Shaping a nanobody against a Micrococcaceae thioesterase

The starting design is a nanobody of 112 residues that lies across two helical stretches of its target, a thioesterase family protein from Micrococcaceae. Every pose and outcome here reflects how a structure prediction model sees the interface, and none comes from an experiment.

The target sequence, possibly one domain of the protein: MSPTEVPEHAFTCELQVRWSDQDVNEHVNNSRILTLTEEARVQATKAWTGVVPDARVVRALNVSFEHPIHYGPALIAHVWISRIGTSSFTFSHTLSQDGVRCAYIEATVVTIDPETKQSRPLSDQLRAALVPQLAAESVTGPGN

The starting nanobody: EVQLVESGGGLVQAGGSLRLSCVASGILDEKGGLAWYRQPPGNERDWVATIVRTLTFYADSVKGRFTVSRDNAKNTLYLQMNSLEPEDTATYYCWDQSNQIWGQGTLVTVSS

Backbone model:
């Protein structure tokens, strides 16, 4: 995959790596990287919506592990939206240390009705919060 | 740093109108979302309306009665509130998504 350009207004946060997240080679374990990535998108969602959590599930992850992540240097996440659909949307994340991109992650999320567990369309509030975060201008909605 | 100041709140009779303003101390990003939220007494903060560039989004409870707009030259977000109901009583906050900042709020009281 070609380098994904991080949008100017991407959400940025520092993720907390623990010494114990490393394996015997002093590399943060890949499963721990996914947990850290989830933290980044939770923080991003709160920042984008202000106050409203949504019931949602992850339907797909695509991950490129490009360089080892270590304990010590700050781990910086950038998070944005790469696609908005009718009942789903896709987060893009980069994780970097010392200015080097170490991982690229896409997570496709589906909004659900918490009582029935069925997918439902994005609320107008959520859609309004996601639109400014879209890196590409191809927004797919009903009737497009 | 950007700061947001709301104004225009007050006491109004049911059926009346108010126009709220939110003035930014810095440049508002035209591509970012600007929103109004409200917090009724004793309740959580609820979303009211958002403007992103030229797109507007409204909560169902205010559609047709409220209009969000912006004046980029004045760094100002507006909320025109018509046909006010007692249920619209709340502290109204503006929110700048790009800078992730809230205003301090302006109180709107709608008496029946």
């Amino acid at each position: 995959m070609s380098p994904t350009e991080v949008p100017e207004h991407a959400f940025t946060c520092e993720l907390q790596v623990r010494w114990s997240d490393q394996d015997v080679n002093e590399h943060v374990n890949n499963s721990r990287i996914l947990t850290l990535t989830e933290e980044a998108r939770v923080q991003a969602t709160k920042a984008w919506t202000g106050v409203v959590p949504d019931a949602r599930v992850v339907r797909a992850l695509n991950v490129s592990f490009e360089h080892p992540i270590h304990y010590g240097p700050a781990l910086i996440a950038h998070v944005w939206i790469s696609r908005i659909g009718t009942s789903s949307f896709t987060f893009s994340h980069t994780l970097s240390q010392d200015g080097v991109r170490c991982a690229y992650i896409e997570a496709t999320v589906v909004t659900i009705d918490p009582e029935t567990k069925q997918s439902r369309p994005l609320s107008d509030q959520l859609r309004a919060a996601l639109v400014p975060q879209l890196a590409a201008e191809s927004v797919t909605g009903p009737g497009n | 740093e950007v700061q947001l100041v709301e104004s225009g709140g007050g006491l109004v009779q049911a059926g009346g109108s108010l126009r709220l303003s939110c003035v930014a101390s810095g440049i508002l990003d035209e591509k970012g979302g600007l929103a109004w939220y409200r917090q009724p007494p004793g309740n959580e903060r609820d979303w009211v309306a958002t403007i992103v560039r030229t797109l507007t989004f409204y909560a169902d409870s205010v559609k047709g009665r409220f209009t969000v707009s912006r004046d980029n030259a004045k760094n100002t977000l507006y909320l025109q509130m018509n046909s006010l109901e007692p249920e619209d009583t709340a502290t109204y906050y503006c929110w700048d998504q790009s800078n992730q900042i809230w205003g301090q709020g302006t109180l709107v009281t709608v008496s029946s």

Residues are numbered sequentially along each chain, not by an antibody scheme. In CDR2, the binder's T50 and F57 rest on target A128, and V52 on target P132. In CDR3, W95 and Q100 lie near target A47, while Q97 hydrogen-bonds to both stretches. The framework joins in: Y37 bonds to the backbone of target T49, W47 covers target D124 and Q125, and K63 forms a salt bridge with D124.

What does a larger aromatic ring do in CDR2? The replacement F57W changes a phenylalanine that touches target A128.

Result: Predicted binding is stronger, and F57W is carried forward. The tryptophan spans target D124, A128 and V131, so its broader ring probably covers more of the helix. Elsewhere, binder Y37 gains a hydrogen bond to target Q125, and Q97 loses its packing against target P132.

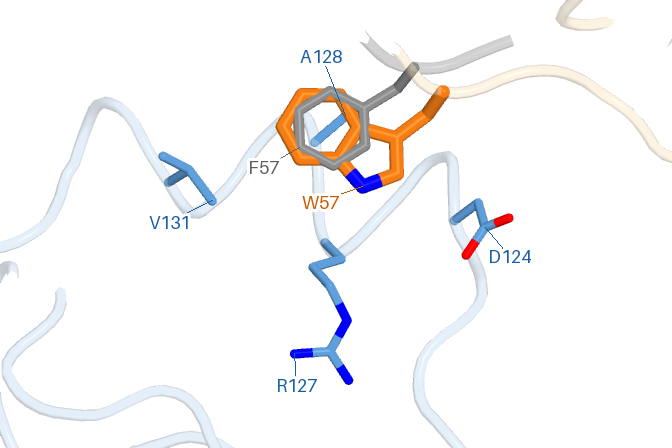
F57W beside target D124, R127, A128 and V131, with the old side chain gray, the new one orange and the target's residues blue. These views use one predicted model apiece and draw its polar contacts as dashes; the text goes by what most predictions agree on, which may be fewer bonds.

Does it matter if a CDR1 lysine becomes histidine? K31H replaces a residue that only grazes target P132.

Result: The prediction is essentially unchanged, and lysine stays. Histidine grazes the same proline, and so marginal a contact presumably offers little to gain or lose.

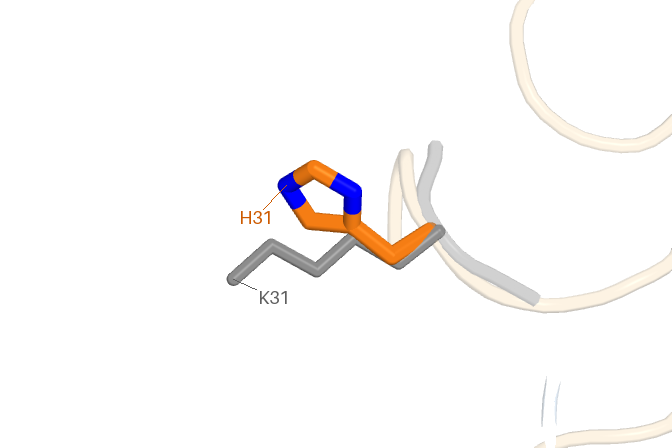
K31H, with no target residue near enough to be drawn.

What happens when a glycine acquires a branched side chain? G33I alters another CDR1 residue that just brushes target P132.

Result: The variant is far less likely to bind, by the model, which cannot place it reliably. Isoleucine may crowd the interface or distort the loop.

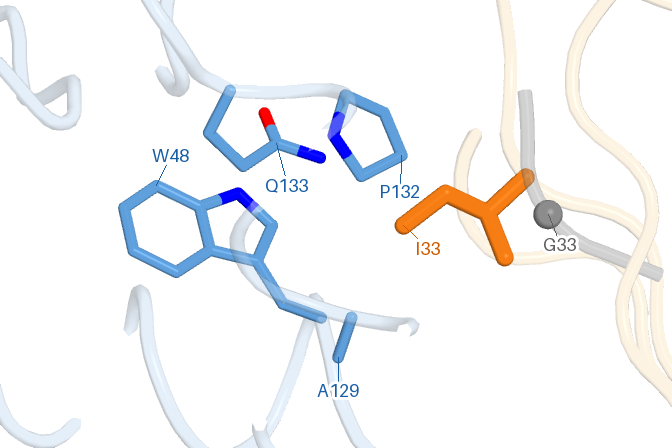
G33I with target W48, A129, P132 and Q133.

How does an acid compare with an amide in Q97E? Binder Q97 lies against target W48 and hydrogen-bonds to the backbones of W48 and A129, as well as to Q133.

Result: Predicted affinity decreases sharply, and no dependable pose emerges. Glutamate has nearly the same shape, but its charged side chain cannot donate hydrogen bonds to backbone carbonyls, a likely reason for the loss.

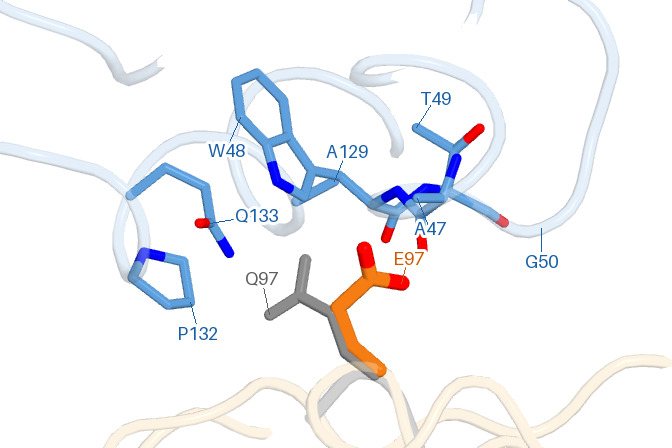
Q97E laid onto the earlier design's pose, among target W48, A129 and Q133.

What about V52I, W57E, Y58K and W95R together? Binder V52 touches target P132, W57 covers D124, A128 and V131, Y58 skims D124, and W95 rests on T49 and G50.

Result: This variant comes out far behind in the prediction, with its placement uncertain. Trading two packing tryptophans for charged residues is plausibly costly, though no single replacement can be blamed.

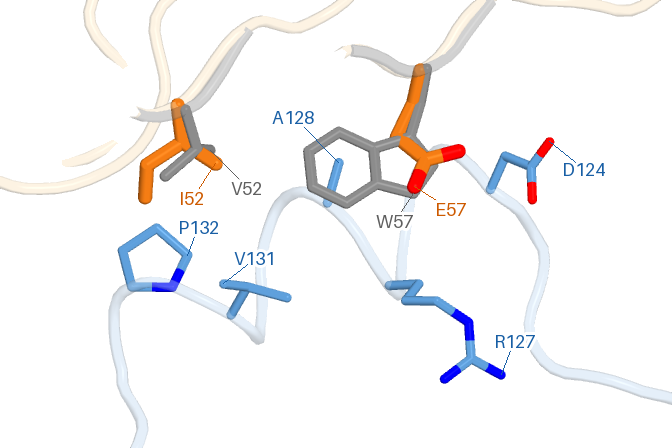
W57E and V52I laid onto the earlier design's pose, near target D124, A128, V131 and P132.

How does a hydrophobic residue fare between the two stretches? Q97L replaces the glutamine that links target W48, A129 and Q133.

Result: The nanobody is predicted to bind much more weakly and has no settled pose. Leucine could lie against a tryptophan, but its side chain makes no hydrogen bonds, which appear to matter here.

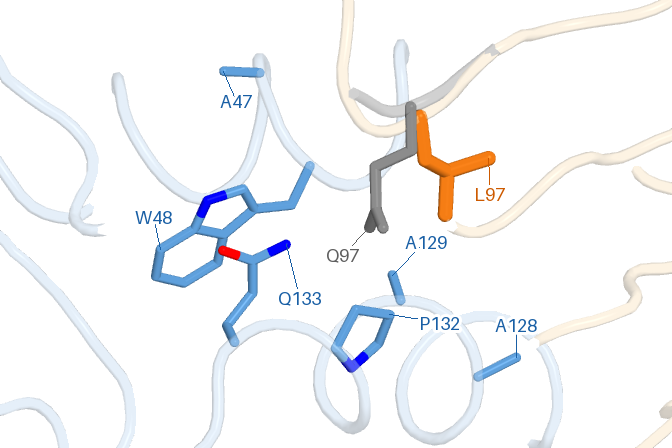
Q97L laid onto the earlier design's pose, with target W48, A129 and Q133.

What does a small polar side chain do in CDR1? G33S adds one where glycine lightly meets target P132.

Result: Predicted binding is weaker. Serine brushes target A128 and P132 without forming a hydrogen bond to either, so its hydroxyl may be poorly suited to these nonpolar neighbors.

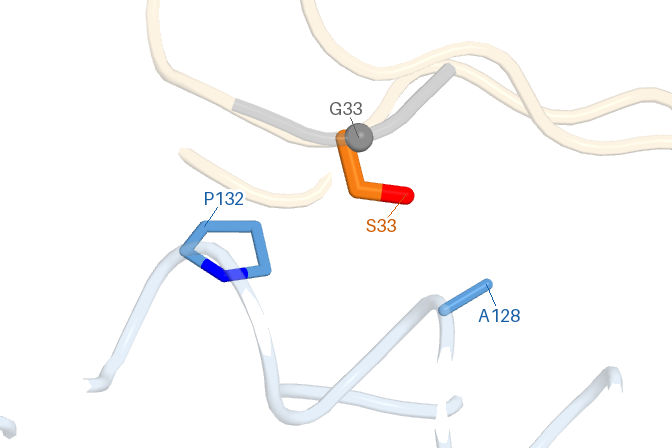
G33S next to target A128 and P132.

What follows from combining E30S, W57F, S98K and Q100R? Binder E30 and S98 have no consistent target contact, W57 spans D124, A128 and V131, and Q100 touches A47.

Result: The variant comes out behind in the prediction. S30 and K98 remain unengaged, R100 reaches target F11 and A47, and F57 meets D124, R127 and A128 but misses V131. Binder W95 loses target T49, and Q97 loses its bond to Q133. The smaller ring at 57 probably contributes, but the replacements cannot be separated.

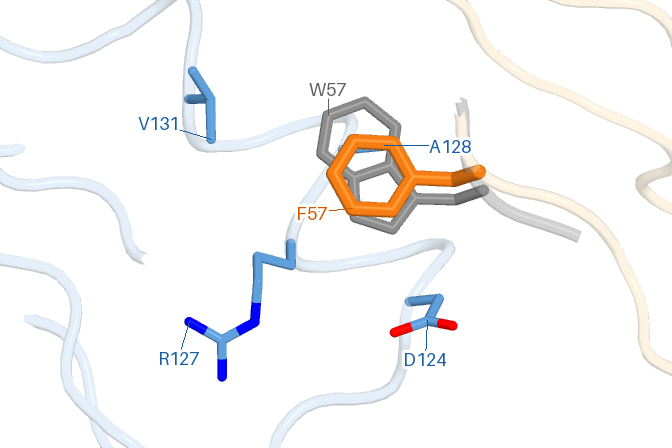
W57F with target D124, R127, A128 and V131.

How does a shorter side chain behave in CDR3? Q97V puts valine in place of the glutamine bonded to target W48, A129 and Q133.

Result: Predicted affinity falls steeply, and the model finds no convincing arrangement. Like glutamate and leucine, valine lacks a side-chain hydrogen-bond donor, suggesting that the amide is what this site needs.

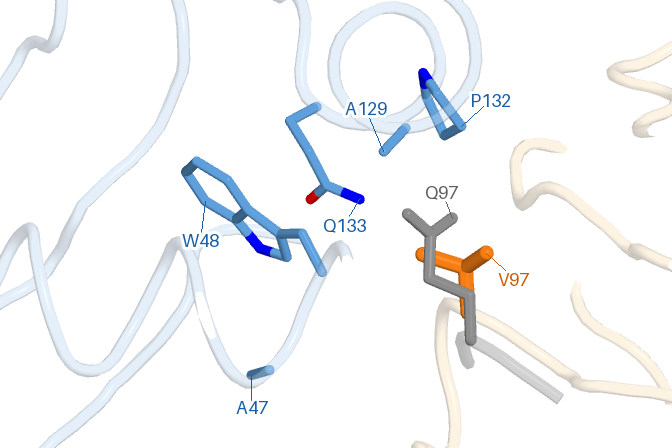
Q97V among target W48, A129 and Q133.

What does a long, positive side chain do in CDR2? T50R replaces a threonine that sits against target A128.

Result: By the model, binding becomes much less likely, and the pose is unresolved. Arginine may be too bulky here, and an alanine offers nothing to balance its charge.

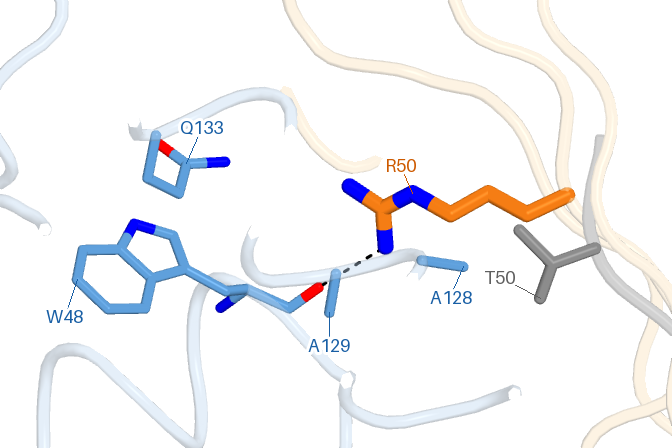
T50R with target W48, A128, A129 and Q133.

How does tyrosine compare with tryptophan? W57Y changes the ring lying over target D124, A128 and V131.

Result: The variant is predicted to bind more weakly. Tyrosine keeps only A128, although binder Q97 regains target P132. As with phenylalanine, a single ring seems to cover this patch less well.

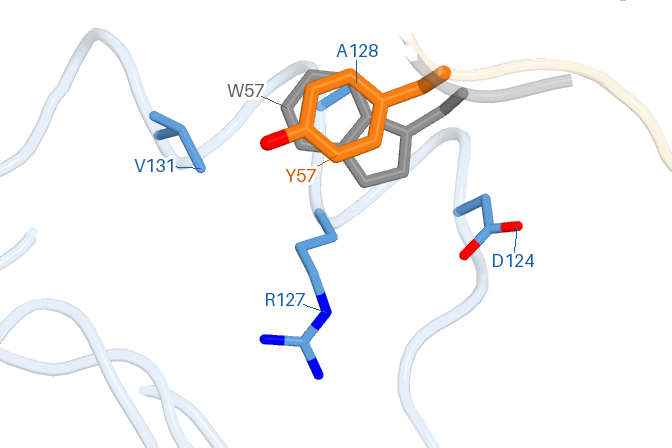
W57Y beside target D124, R127, A128 and V131.

What do K31R, G33H, V52S and Y58W do as a set? Binder K31 and G33 graze target P132, V52 presses against it, and Y58 skims D124.

Result: Predicted binding is far weaker, with no trustworthy pose. Bulk at 33 and lost hydrophobic contact at 52 are both possible causes, and this variant cannot distinguish them.

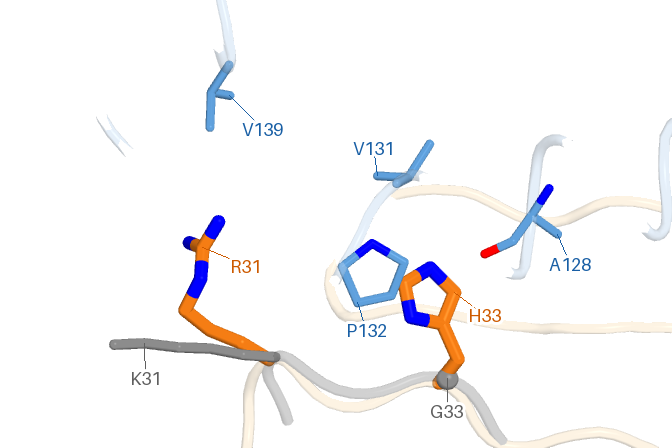
G33H and K31R laid onto the earlier design's pose, near target A128, V131, P132 and V139.

What happens when an aromatic ring faces the proline? V52Y replaces the CDR2 valine that touches target P132.

Result: Predicted affinity increases greatly, and V52Y joins F57W in the best design so far. Tyrosine contacts both target V131 and P132. Aromatic rings often stack well on proline, and this wider nonpolar contact probably explains the gain. It comes even though binder W57 loses target D124 and binder D60 sits near that like charge.

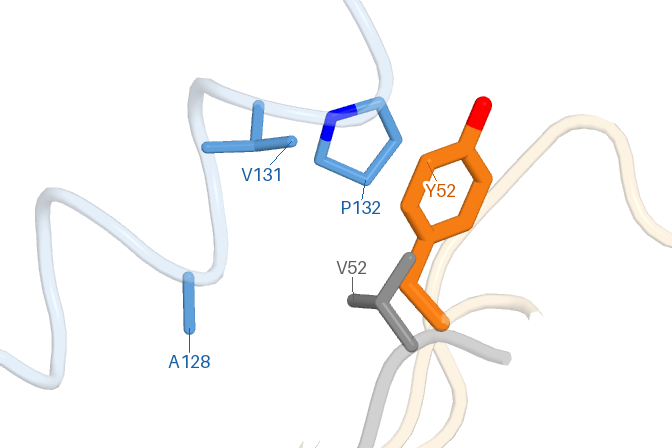
V52Y with target A128, V131 and P132.

What difference does one methyl group make? G33A changes the binder's glycine at the edge of target P132.

Result: The variant finishes about level in the prediction, so glycine stays. Alanine lightly touches target A128 and P132, apparently fitting without adding much.

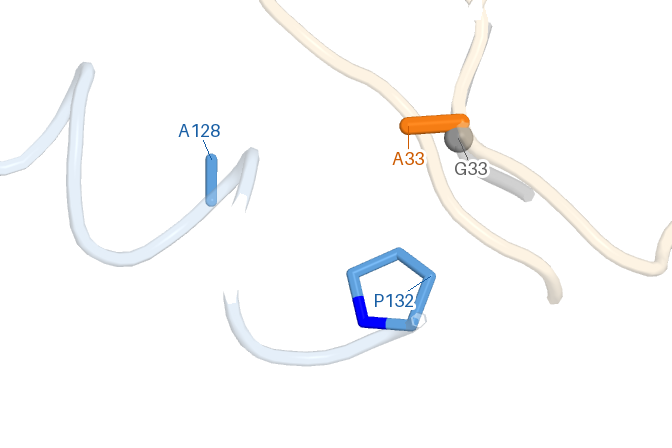
G33A next to target A128 and P132.

And D29Y, K31H, G33A and S98A together? Binder D29 and S98 make no lasting target contact, K31 now rests on target H9, and G33 brushes P132.

Result: The variant comes out ahead in the prediction, and all four replacements are kept. H31 stays on target H9, A33 skims A128 and P132, and Y29 and A98 remain out of steady contact. Binder W57 recovers target D124, while D60 is no longer close to it, which may ease repulsion. K31H and G33A were each neutral alone in earlier designs, and the contacts do not reveal which replacement helps.

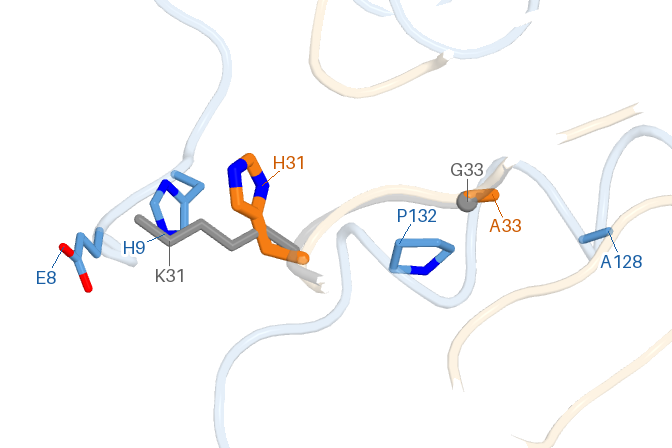
K31H and G33A with target E8, H9, A128 and P132.

What comes of A33Y, Y52V, W57V and W95S? Binder A33 grazes target A128 and P132, Y52 covers V131 and P132, W57 spans D124, A128 and V131, and W95 lies on T49 and G50.

Result: The variant is predicted to bind far more weakly, and the model cannot settle on a pose. Removing three aromatic contacts while adding bulk at 33 could hurt in several ways, none isolated here.

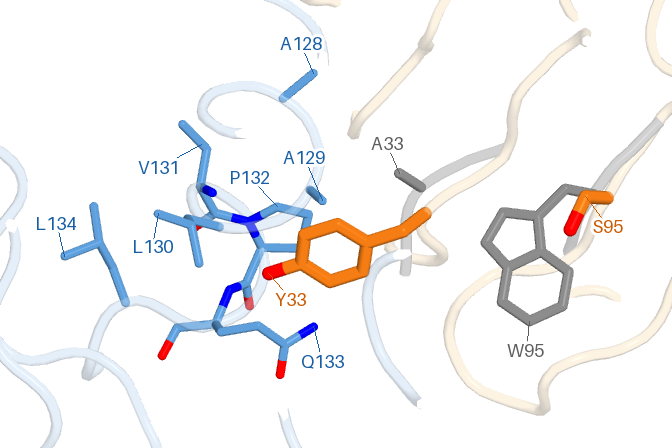
A33Y and W95S laid onto the earlier design's pose, near target A128, A129, V131, P132 and Q133.

The best design overall carries D29Y, K31H, G33A, V52Y, F57W and S98A. It comes out far ahead of the start in the prediction, with a confidently modelled interface.

Its sequence: EVQLVESGGGLVQAGGSLRLSCVASGILYEHGALAWYRQPPGNERDWVATIYRTLTWYADSVKGRFTVSRDNAKNTLYLQMNSLEPEDTATYYCWDQANQIWGQGTLVTVSS

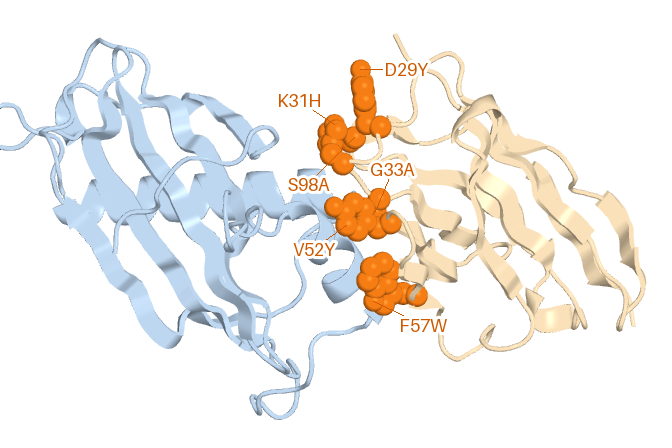
The whole final complex, with the target pale blue, the binder pale orange and the side chains that differ from the start as orange spheres.

So what does this target want from a binder? The predictions favor broad aromatic cover of its helical surface, with tyrosine at binder position 52 over V131 and P132, and tryptophan at 57 over D124, A128 and V131. They favor glutamine at 97, bonding to target W48, A129 and Q133, and compact residues at 33 (glycine or alanine) and 50 (threonine). The modelled interface also rests on binder Y37 bonding to target T49 and Q125, K63 pairing with D124, and packing by W47, W95 and W102, though none of these was varied alone. The changes to avoid, by the model, are an acidic or hydrophobic residue at 97, serine or a bulky side chain at 33, arginine at 50 and a smaller ring at 57.